# Fitting a minibinder to a DUF4411 family protein

How can a binder cover greasy side chains when charged and polar ones lie right beside them? That is the problem posed by this largely helical site on a DUF4411 family protein from Oceanispirochaeta sp. M1. Burying hydrocarbon is generally favorable, but a polar group stripped of its water needs a new partner.

Target sequence: MMKYCIDSCSLITLKNDYRQSVFPKIWIKFEELLNNKTIVSSFEVFEELKTTEDDKAYLLASKYEDCFISPELEIQMEVKRILSIYPNLIRIKERKSGADPWVIATANIYDLTVITEEQHAGNLEYPRIPDVCDDLDCRHIRLIDLFEEENFES

Starting binder, 88 residues: MAEELSEAEARKLAERAVERAKALGFDLDLTSPPSEVKAPRYLTGWSLQAKTVKGNPVTVAVEDDGTVYIFVNIKGSRRAELQRIKLR

In silico complex, binder last:
Amino acid sequence: MMKYCIDSCSLITLKNDYRQSVFPKIWIKFEELLNNKTIVSSFEVFEELKTTEDDKAYLLASKYEDCFISPELEIQMEVKRILSIYPNLIRIKERKSGADPWVIATANIYDLTVITEEQHAGNLEYPRIPDVCDDLDCRHIRLIDLFEEENFES
Amino acid sequence: MAEELSEAEARKLAERAVERAKALGFDLDLTSPPSEVKAPRYLTGWSLQAKTVKGNPVTVAVEDDGTVYIFVNIKGSRRAELQRIKLR
């Protein structure tokens, strides 16, 4: 059963701050959650990781490609709704993550908890994922919270 | 790279969509001017705020191709009702 929708920056943070060579048990459990689809994400996150120079995060994503949900019409409509309320959530011209609305939309459609390492911007005019999630009453957690509630070992 | 709508054009399309929605029994009032949204591949156009007669918040999205989406946000719901009106 799907429980979490993870954003791009959290996958990169996993690779950078919880390096597999130092925290192999974290990676074993994390991959377990990907393998059983407890953790999913959007296809736009997969495409974003493909275009970065972060080859380890992309390699992880490639191994579990079926966890990256394709944009069905219902999710497409939810993305349009989110952007109509929060037009500055995405600033594509600045090469900021274009996947953020897809992560939130996927989580709303499937009733999932968002995993994000982003900090609140503190406003809804130029919000970040946590600001939008709070306004939409969509639960969000950080990686450390995921590790705690899914009983990760380090 | 189609034609971008001006603010004035977006407002007129939103007003026409509201009138068509009223004719279908869905009564709402625009409460803000258009705000521009530039998210290629997702939503390029304008967003307007509105309310139903019961006071439920509504967002009206006007895409540059003339498609208008009316999203009625129901209190206590993470999801909104969708009314799609194509004017162009």
């Amino acid at each position: 059963m799907m429980k979490y929708c993870i954003d791009s920056c959290s996958l990169i943070t996993l690779k950078n701050d919880y390096r597999q060579s130092v925290f192999p048990k974290i990676w074993i459990k994390f991959e377990e959650l990907l393998n059983n689809k407890t953790i999913v994400s959007s296809f736009e996150v997969f495409e974003e990781l493909k275009t970065t120079e972060d080859d380890k995060a992309y390699l992880l994503a490639s191994k579990y490609e079926d966890c990256f949900i394709s944009p069905e019409l219902e999710i497409q409509m939810e993305v349009k709704r989110i952007l109509s309320i929060y037009p500055n959530l995405i600033r594509i011209k600045e090469r900021k993550s274009g996947a953020d609305p897809w992560v939130i939309a996927t989580a709303n459609i499937y009733d999932l908890t968002v995993i994000t390492e982003e900090q609140h911007a503190g406003n809804l005019e130029y919000p970040r994922i946590p600001d939008v999630c709070d306004d939409l009453d969509c639960r969000h957690i950080r990686l450390i919270d995921l590790f705690e509630e899914e009983n990760f070992e380090s | 790279m189609a034609e971008e709508l001006s603010e004035a054009e977006a407002r007129k399309l939103a007003e026409r969509a509201v009138e068509r929605a009223k004719a279908l029994g869905f009564d709402l009032d625009l409460t803000s001017p258009p705000s521009e949204v530039k998210a290629p591949r997702y939503l390029t156009g304008w967003s307007l705020q509105a309310k139903t007669v019961k006071g439920n918040p509504v967002t009206v999205a006007v895409e540059d191709d003339g498609t208008v989406y009316i999203f009625v946000n129901i209190k206590g719901s993470r999801r909104a009702e969708l009314q799609r009106i194509k004017l162009r």

Every structure and binding outcome described here is computed, not measured. Each trial alters the incumbent, meaning the best design so far, and is compared with it. Changes always refer to the binder.

## Strand contacts around target K80 and S84

Trial 1 makes R41K/Y42F. Binder R41, in a loop, has no stable contact. Y42, on strand 3, lies against target V79, L83, I90 and W102, with a backbone hydrogen bond to K80 and a hydrogen bond to the backbone of G98. Is the effect on affinity positive, negative, or null?

Result: Negative, by prediction. The variant cannot be placed reliably on the target and is dropped. Losing the tyrosine hydroxyl may contribute, but the two changes cannot be separated.

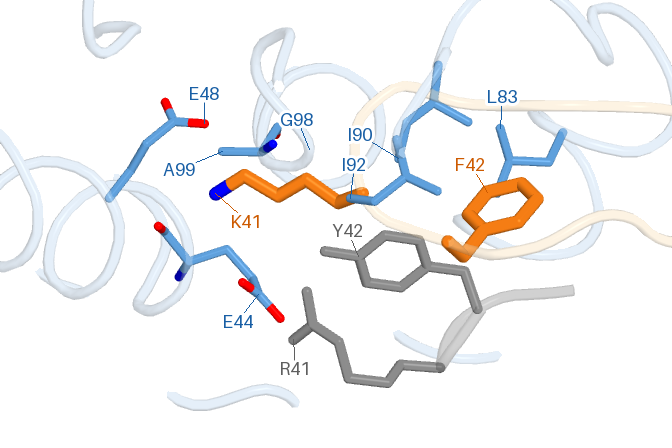
R41K/Y42F laid onto the incumbent's pose near target L83, I90 and G98, with old side chains gray, new ones orange and target residues blue. Throughout, dashed lines are the polar contacts of just the one model drawn; the text goes by what most predictions agree on, which may be fewer bonds.

Trial 2 makes E63L on strand 5, where the glutamate forms a salt bridge with target K80. Is this variant a weaker or stronger partner?

Result: Much weaker, the prediction suggests, so E63 stays. No dependable binding arrangement emerges, probably because leucine cannot offset the lysine's charge.

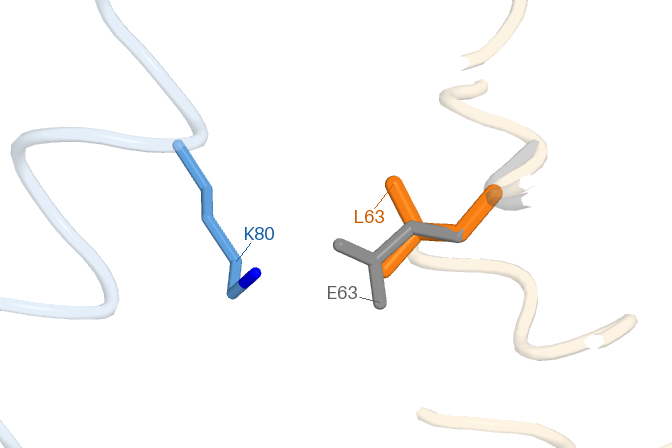
E63L overlaid on the incumbent's pose beside target K80.

Trial 3 makes L43K on strand 3, where the leucine rests against target L83 and S84. Is this a gain, a loss, or neutral for binding?

Result: A large predicted loss, with no clear docking position, and L43 stays. Pressing a charge against target L83 is likely costly.

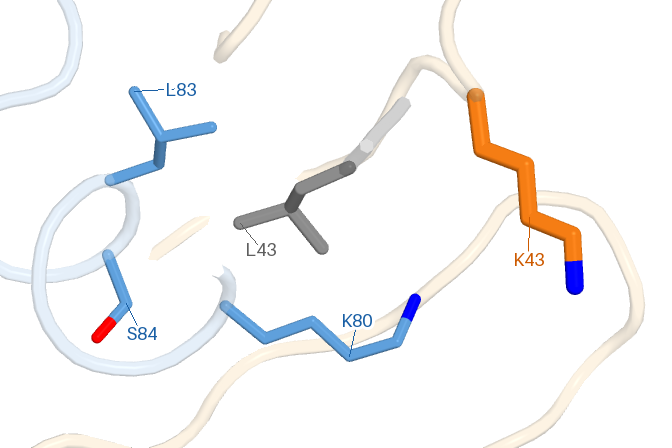
L43K overlaid on the incumbent's pose near target K80, L83 and S84.

Trial 4 makes E3R/T59D. Binder E3, in a loop, has no lasting contact, while T59 on strand 5 touches target S84. How does the pair look for binding?

Result: Poor; predicted binding deteriorates, the placement becomes uncertain, and neither change is kept. Aspartate may be hard to bury where threonine fits, though E3R could share the blame.

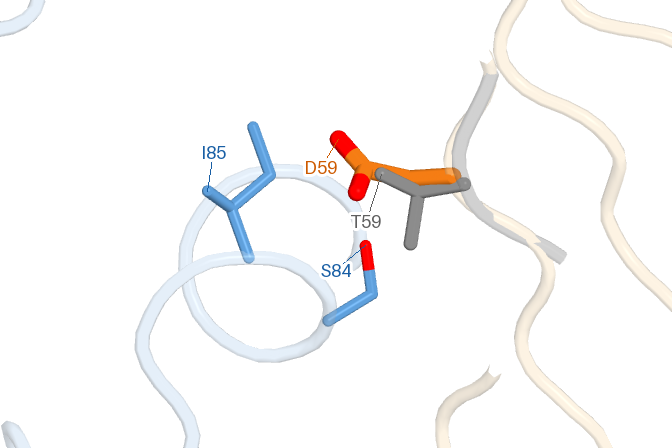
T59D overlaid on the incumbent's pose near target S84 and I85.

Trial 5 makes K38P/T59D, again replacing the threonine beside target S84, along with a strand 2 lysine that has no regular partner. Could this weaken the interaction?

Result: Yes, it is predicted to. The variant finds no settled position and is discarded. Proline can disrupt a strand, but two setbacks sharing T59D cast suspicion on the aspartate.

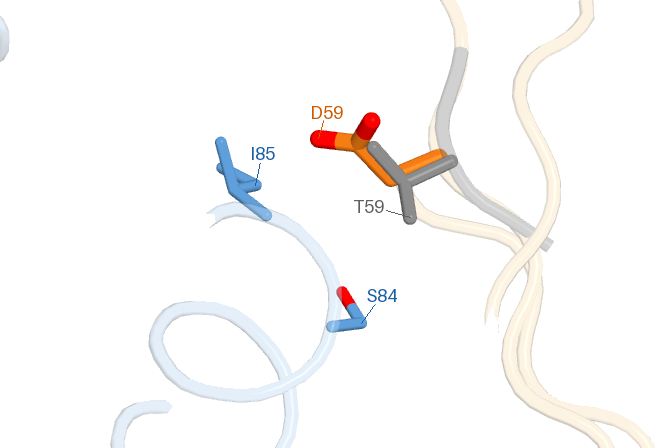
T59D from the K38P/T59D variant, overlaid on the incumbent's pose near target S84 and I85.

Trial 6 makes L43H, replacing the leucine that meets target L83 and S84. Does this variant lose affinity?

Result: Yes, modelled affinity falls, and the starting design remains the incumbent. The complex is poorly defined. Together with L43K, this suggests that the position prefers a nonpolar side chain.

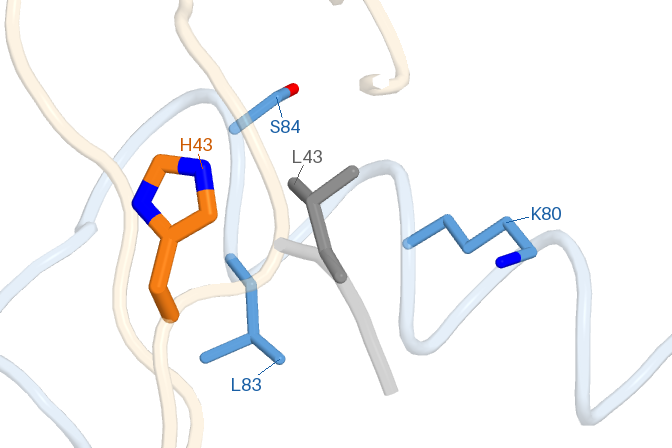
L43H overlaid on the incumbent's pose near target K80, L83 and S84.

## Around target R81

Trial 7 makes A80R in a binder loop, where the alanine touches target R81. Is the effect on affinity positive, negative, or null?

Result: Strongly positive in the prediction, and A80R joins the incumbent. The new arginine sits near target R81, a like charge, so its own contacts do not explain the gain. Elsewhere, binder T59 gains a hydrogen bond to target S84 and binder N73 meets target I85, while binder L82 leaves target M77. The benefit may be indirect.

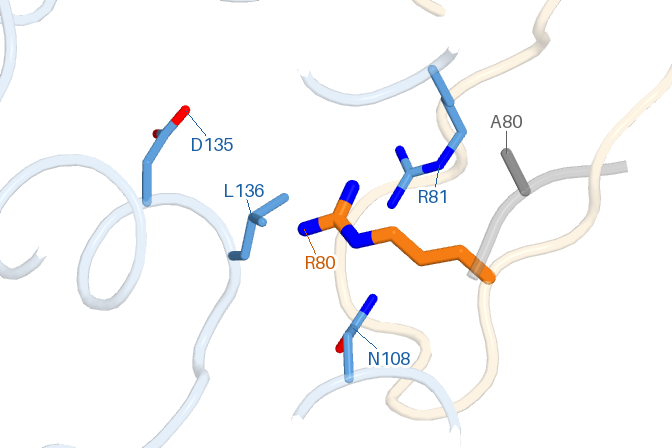
A80R with target R81, N108, D135 and L136.

Trial 8 makes K38R/F71H. Binder K38 grazes target I92, and F71 on strand 6 covers target M77, K80 and R81. Is this variant a weaker or stronger partner?

Result: Far weaker, as computed, and it is set aside. Binder R38 still only grazes target I92, while H71 retains just target M77. The binder shifts: its Y42 trades contacts with target E44, V79 and K80 for P71 and Q76, and its L43 meets target K80. The smaller, more polar histidine probably covers the hydrocarbon stems of lysine and arginine less well, although F71H is not tested alone.

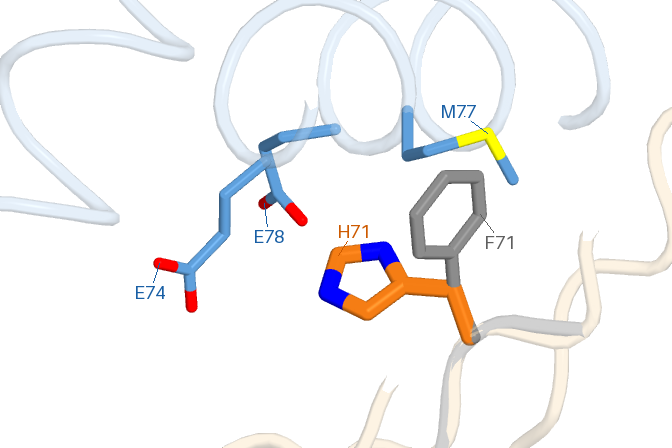
F71H near target E74, M77 and E78, with the old binder laid onto the new pose.

## The nonpolar patch around target L83

Trial 9 makes L43F/Q49R. Binder L43 contacts target L83 and S84, while Q49 on strand 4 has no consistent partner. Is this a gain, a loss, or neutral?

Result: A predicted gain, and both changes are carried forward. Binder F43 keeps the leucine's contacts and adds target K80. Binder R49 brushes target I85, and binder Y42 loses touch with target V79. The broader ring plausibly covers more of the helix, but this trial cannot divide the credit.

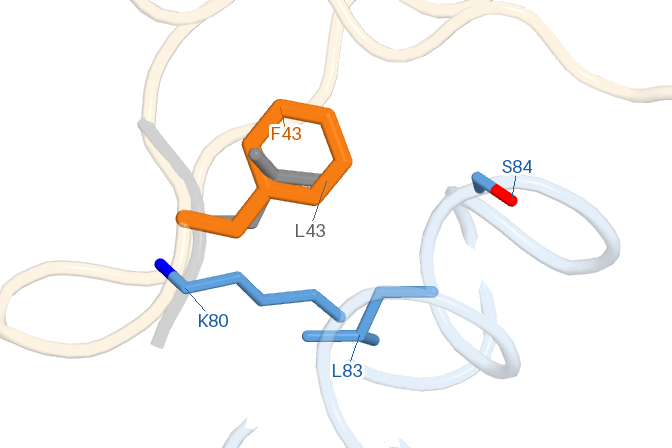
L43F with target K80, L83 and S84.

Trial 10 makes K38Y/Y42M. Binder K38 skims target I90 and I92. Binder Y42 now lies against target E44 and W102, with its backbone hydrogen bond to K80. How does this pair look for binding?

Result: Promising: predicted binding improves, and both changes enter the incumbent. Binder Y38 settles against target I92, and neighboring A39 reaches target I90. Binder M42 contacts target V79, L83 and W102 and preserves the backbone bond. Flexible methionine may fit this hollow well, while tyrosine offers isoleucine a broad face. Whichever matters more, position 42 can do without a hydroxyl in this setting.

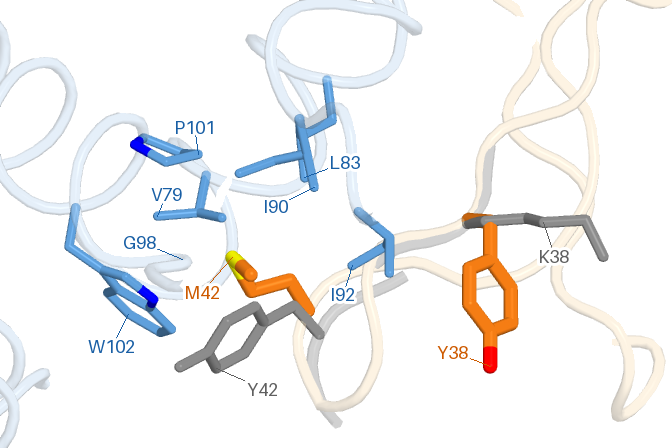
K38Y/Y42M with target V79, L83, I90, I92 and W102.

Trial 11 makes M42K, replacing the methionine among target V79, L83 and W102. Could this weaken the interaction?

Result: Yes, severely, according to the prediction, so M42 stays. No trustworthy complex forms. Lysine is similarly long and flexible, which points to its charge as the trouble in these greasy surroundings.

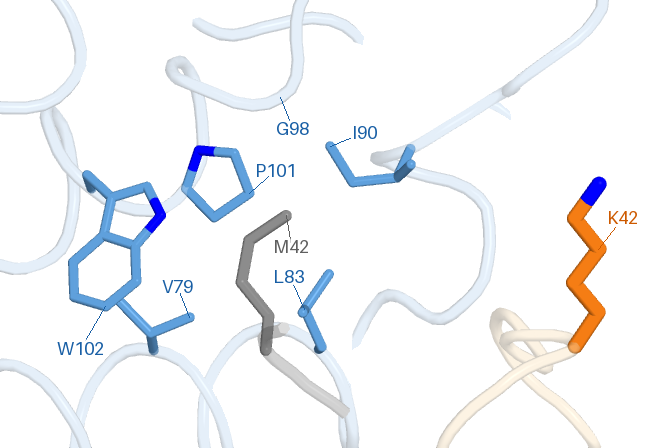
M42K overlaid on the incumbent's pose near target V79, L83 and W102.

Trial 12 makes F43L/R84F. Binder F43 spans target K80, L83 and S84, while binder R84 on strand 7 only brushes target M77. Does this variant lose affinity?

Result: Yes, much of the predicted affinity is lost, along with any reliable placement, and the incumbent stands. Removing the ring at position 43 may be responsible, but R84F clouds the comparison.

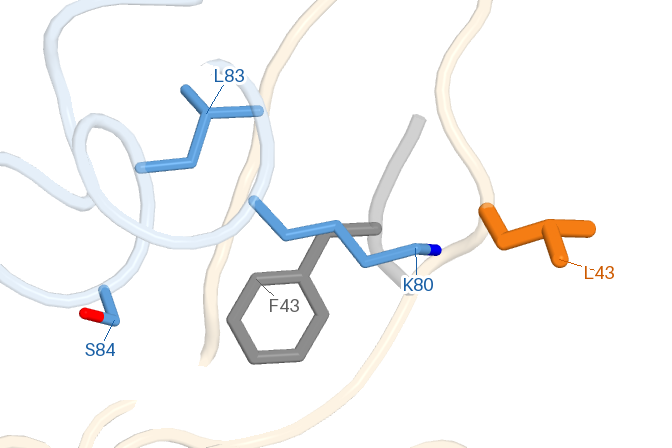
F43L from the F43L/R84F variant, overlaid on the incumbent's pose near target K80, L83 and S84.

## Along the target helix from M77 to I85

Trial 13 makes R41W/T59L. Binder R41 has no persistent contact, while T59 hydrogen-bonds to target S84 and sits against S84 and I85. Is the effect on affinity positive, negative, or null?

Result: Strongly negative, as modelled. The docking is unresolved and neither change is kept. Like aspartate, leucine lacks threonine's hydroxyl, so a small, neutral hydrogen-bonding residue may suit this spot. The bulky tryptophan could also contribute.

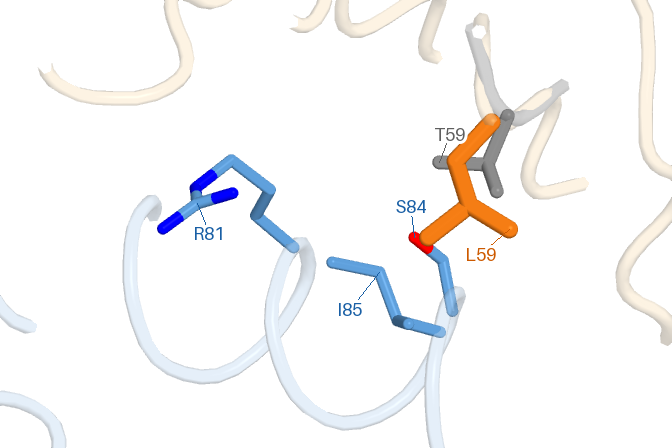
T59L overlaid on the incumbent's pose near target R81, S84 and I85.

Trial 14 makes L48F/R80A. Binder L48 on strand 4 has no sustained contact. Binder R80 now forms a salt bridge with target E78 and leans on the like-charged target R81. Is this variant a weaker or stronger partner?

Result: Apparently neither; predicted binding is about the same, and the incumbent is retained. Binder F48 makes no lasting contact, and A80 still touches target R81. Binder S35 replaces V37 against target P87, while binder M42 and R49 settle against target I90 and I85, respectively. These adjustments may compensate for the lost salt bridge, so the earlier value of A80R seems to depend on context.

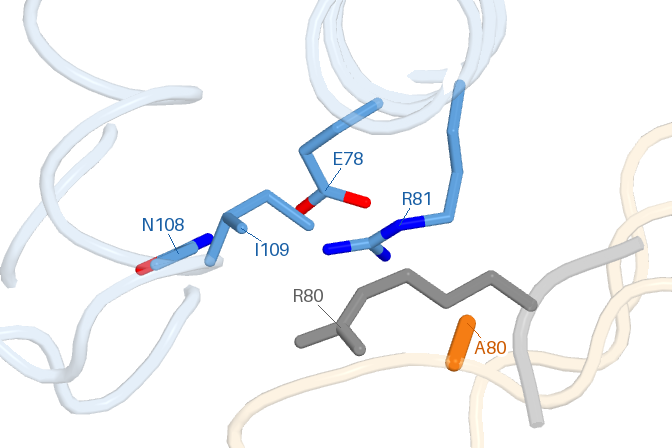
R80A with target E78, R81, N108 and I109.

Trial 15 makes F43L alone, replacing the ring over target K80, L83 and S84. Is this a gain, a loss, or neutral?

Result: A large computed loss, with no well-defined complex, so F43 stays. This change alone could account for trial 12. Leucine serves in earlier incumbents, which suggests that the interface has come to rely on the ring's wider coverage.

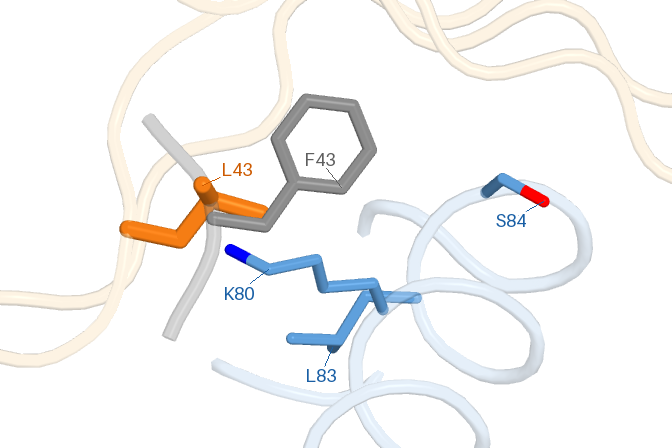
F43L overlaid on the incumbent's pose near target K80, L83 and S84.

Trial 16 makes A39P/F71L. Binder A39 on strand 2 touches target I90, and F71 lies across target M77, K80 and R81. How does this pair look for binding?

Result: Very poor; predicted binding deteriorates sharply, and the incumbent stands. The variant has no convincing position on the target. Proline may distort the strand, and leucine, like histidine, may cover the helix less well than phenylalanine. Either could be responsible.

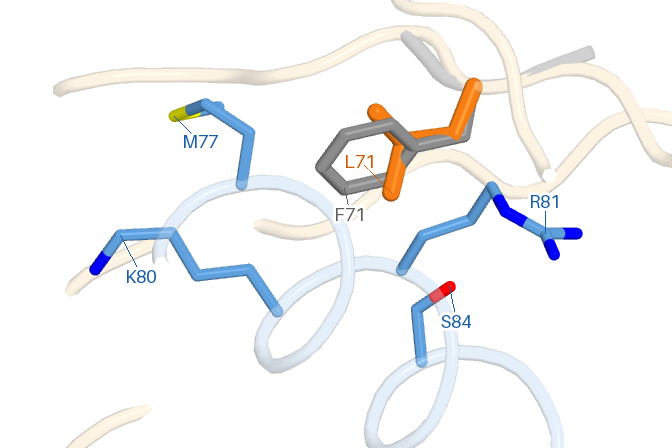
F71L overlaid on the incumbent's pose near target M77, K80, R81 and S84.

## The whole interface

The best design carries K38Y/Y42M/L43F/Q49R/A80R. It is predicted to bind far better than the starting design, and its interface is modelled with confidence.

Final sequence: MAEELSEAEARKLAERAVERAKALGFDLDLTSPPSEVYAPRMFTGWSLRAKTVKGNPVTVAVEDDGTVYIFVNIKGSRRRELQRIKLR

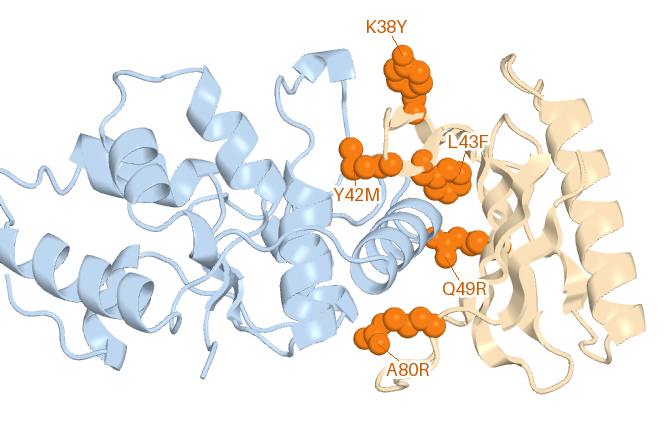
The final complex, with the target pale blue, the binder pale orange and side chains that differ from the start as orange spheres.

What does this target want from a binder? The predictions favor nonpolar coverage around target L83. Binder M42 reaches target V79, L83 and W102, and binder F43 spans target K80, L83 and S84, with direct support for phenylalanine over leucine. Binder Y38 and A39 extend the patch to target I92 and I90, and binder F71 covers target M77, K80 and R81, though none of these three is tested alone.

Among polar contacts, the predictions favor glutamate at binder position 63, facing target K80, and probably threonine at 59, facing target S84. Arginine at binder position 80 helps greatly in one background but appears dispensable in another.

The predictions argue against lysine at binder positions 42 and 43, histidine at 43, and removing the charge at 63. Less certainly, because those changes come in pairs, they also disfavor aspartate or leucine at 59, smaller side chains at 71, and proline in strand 2.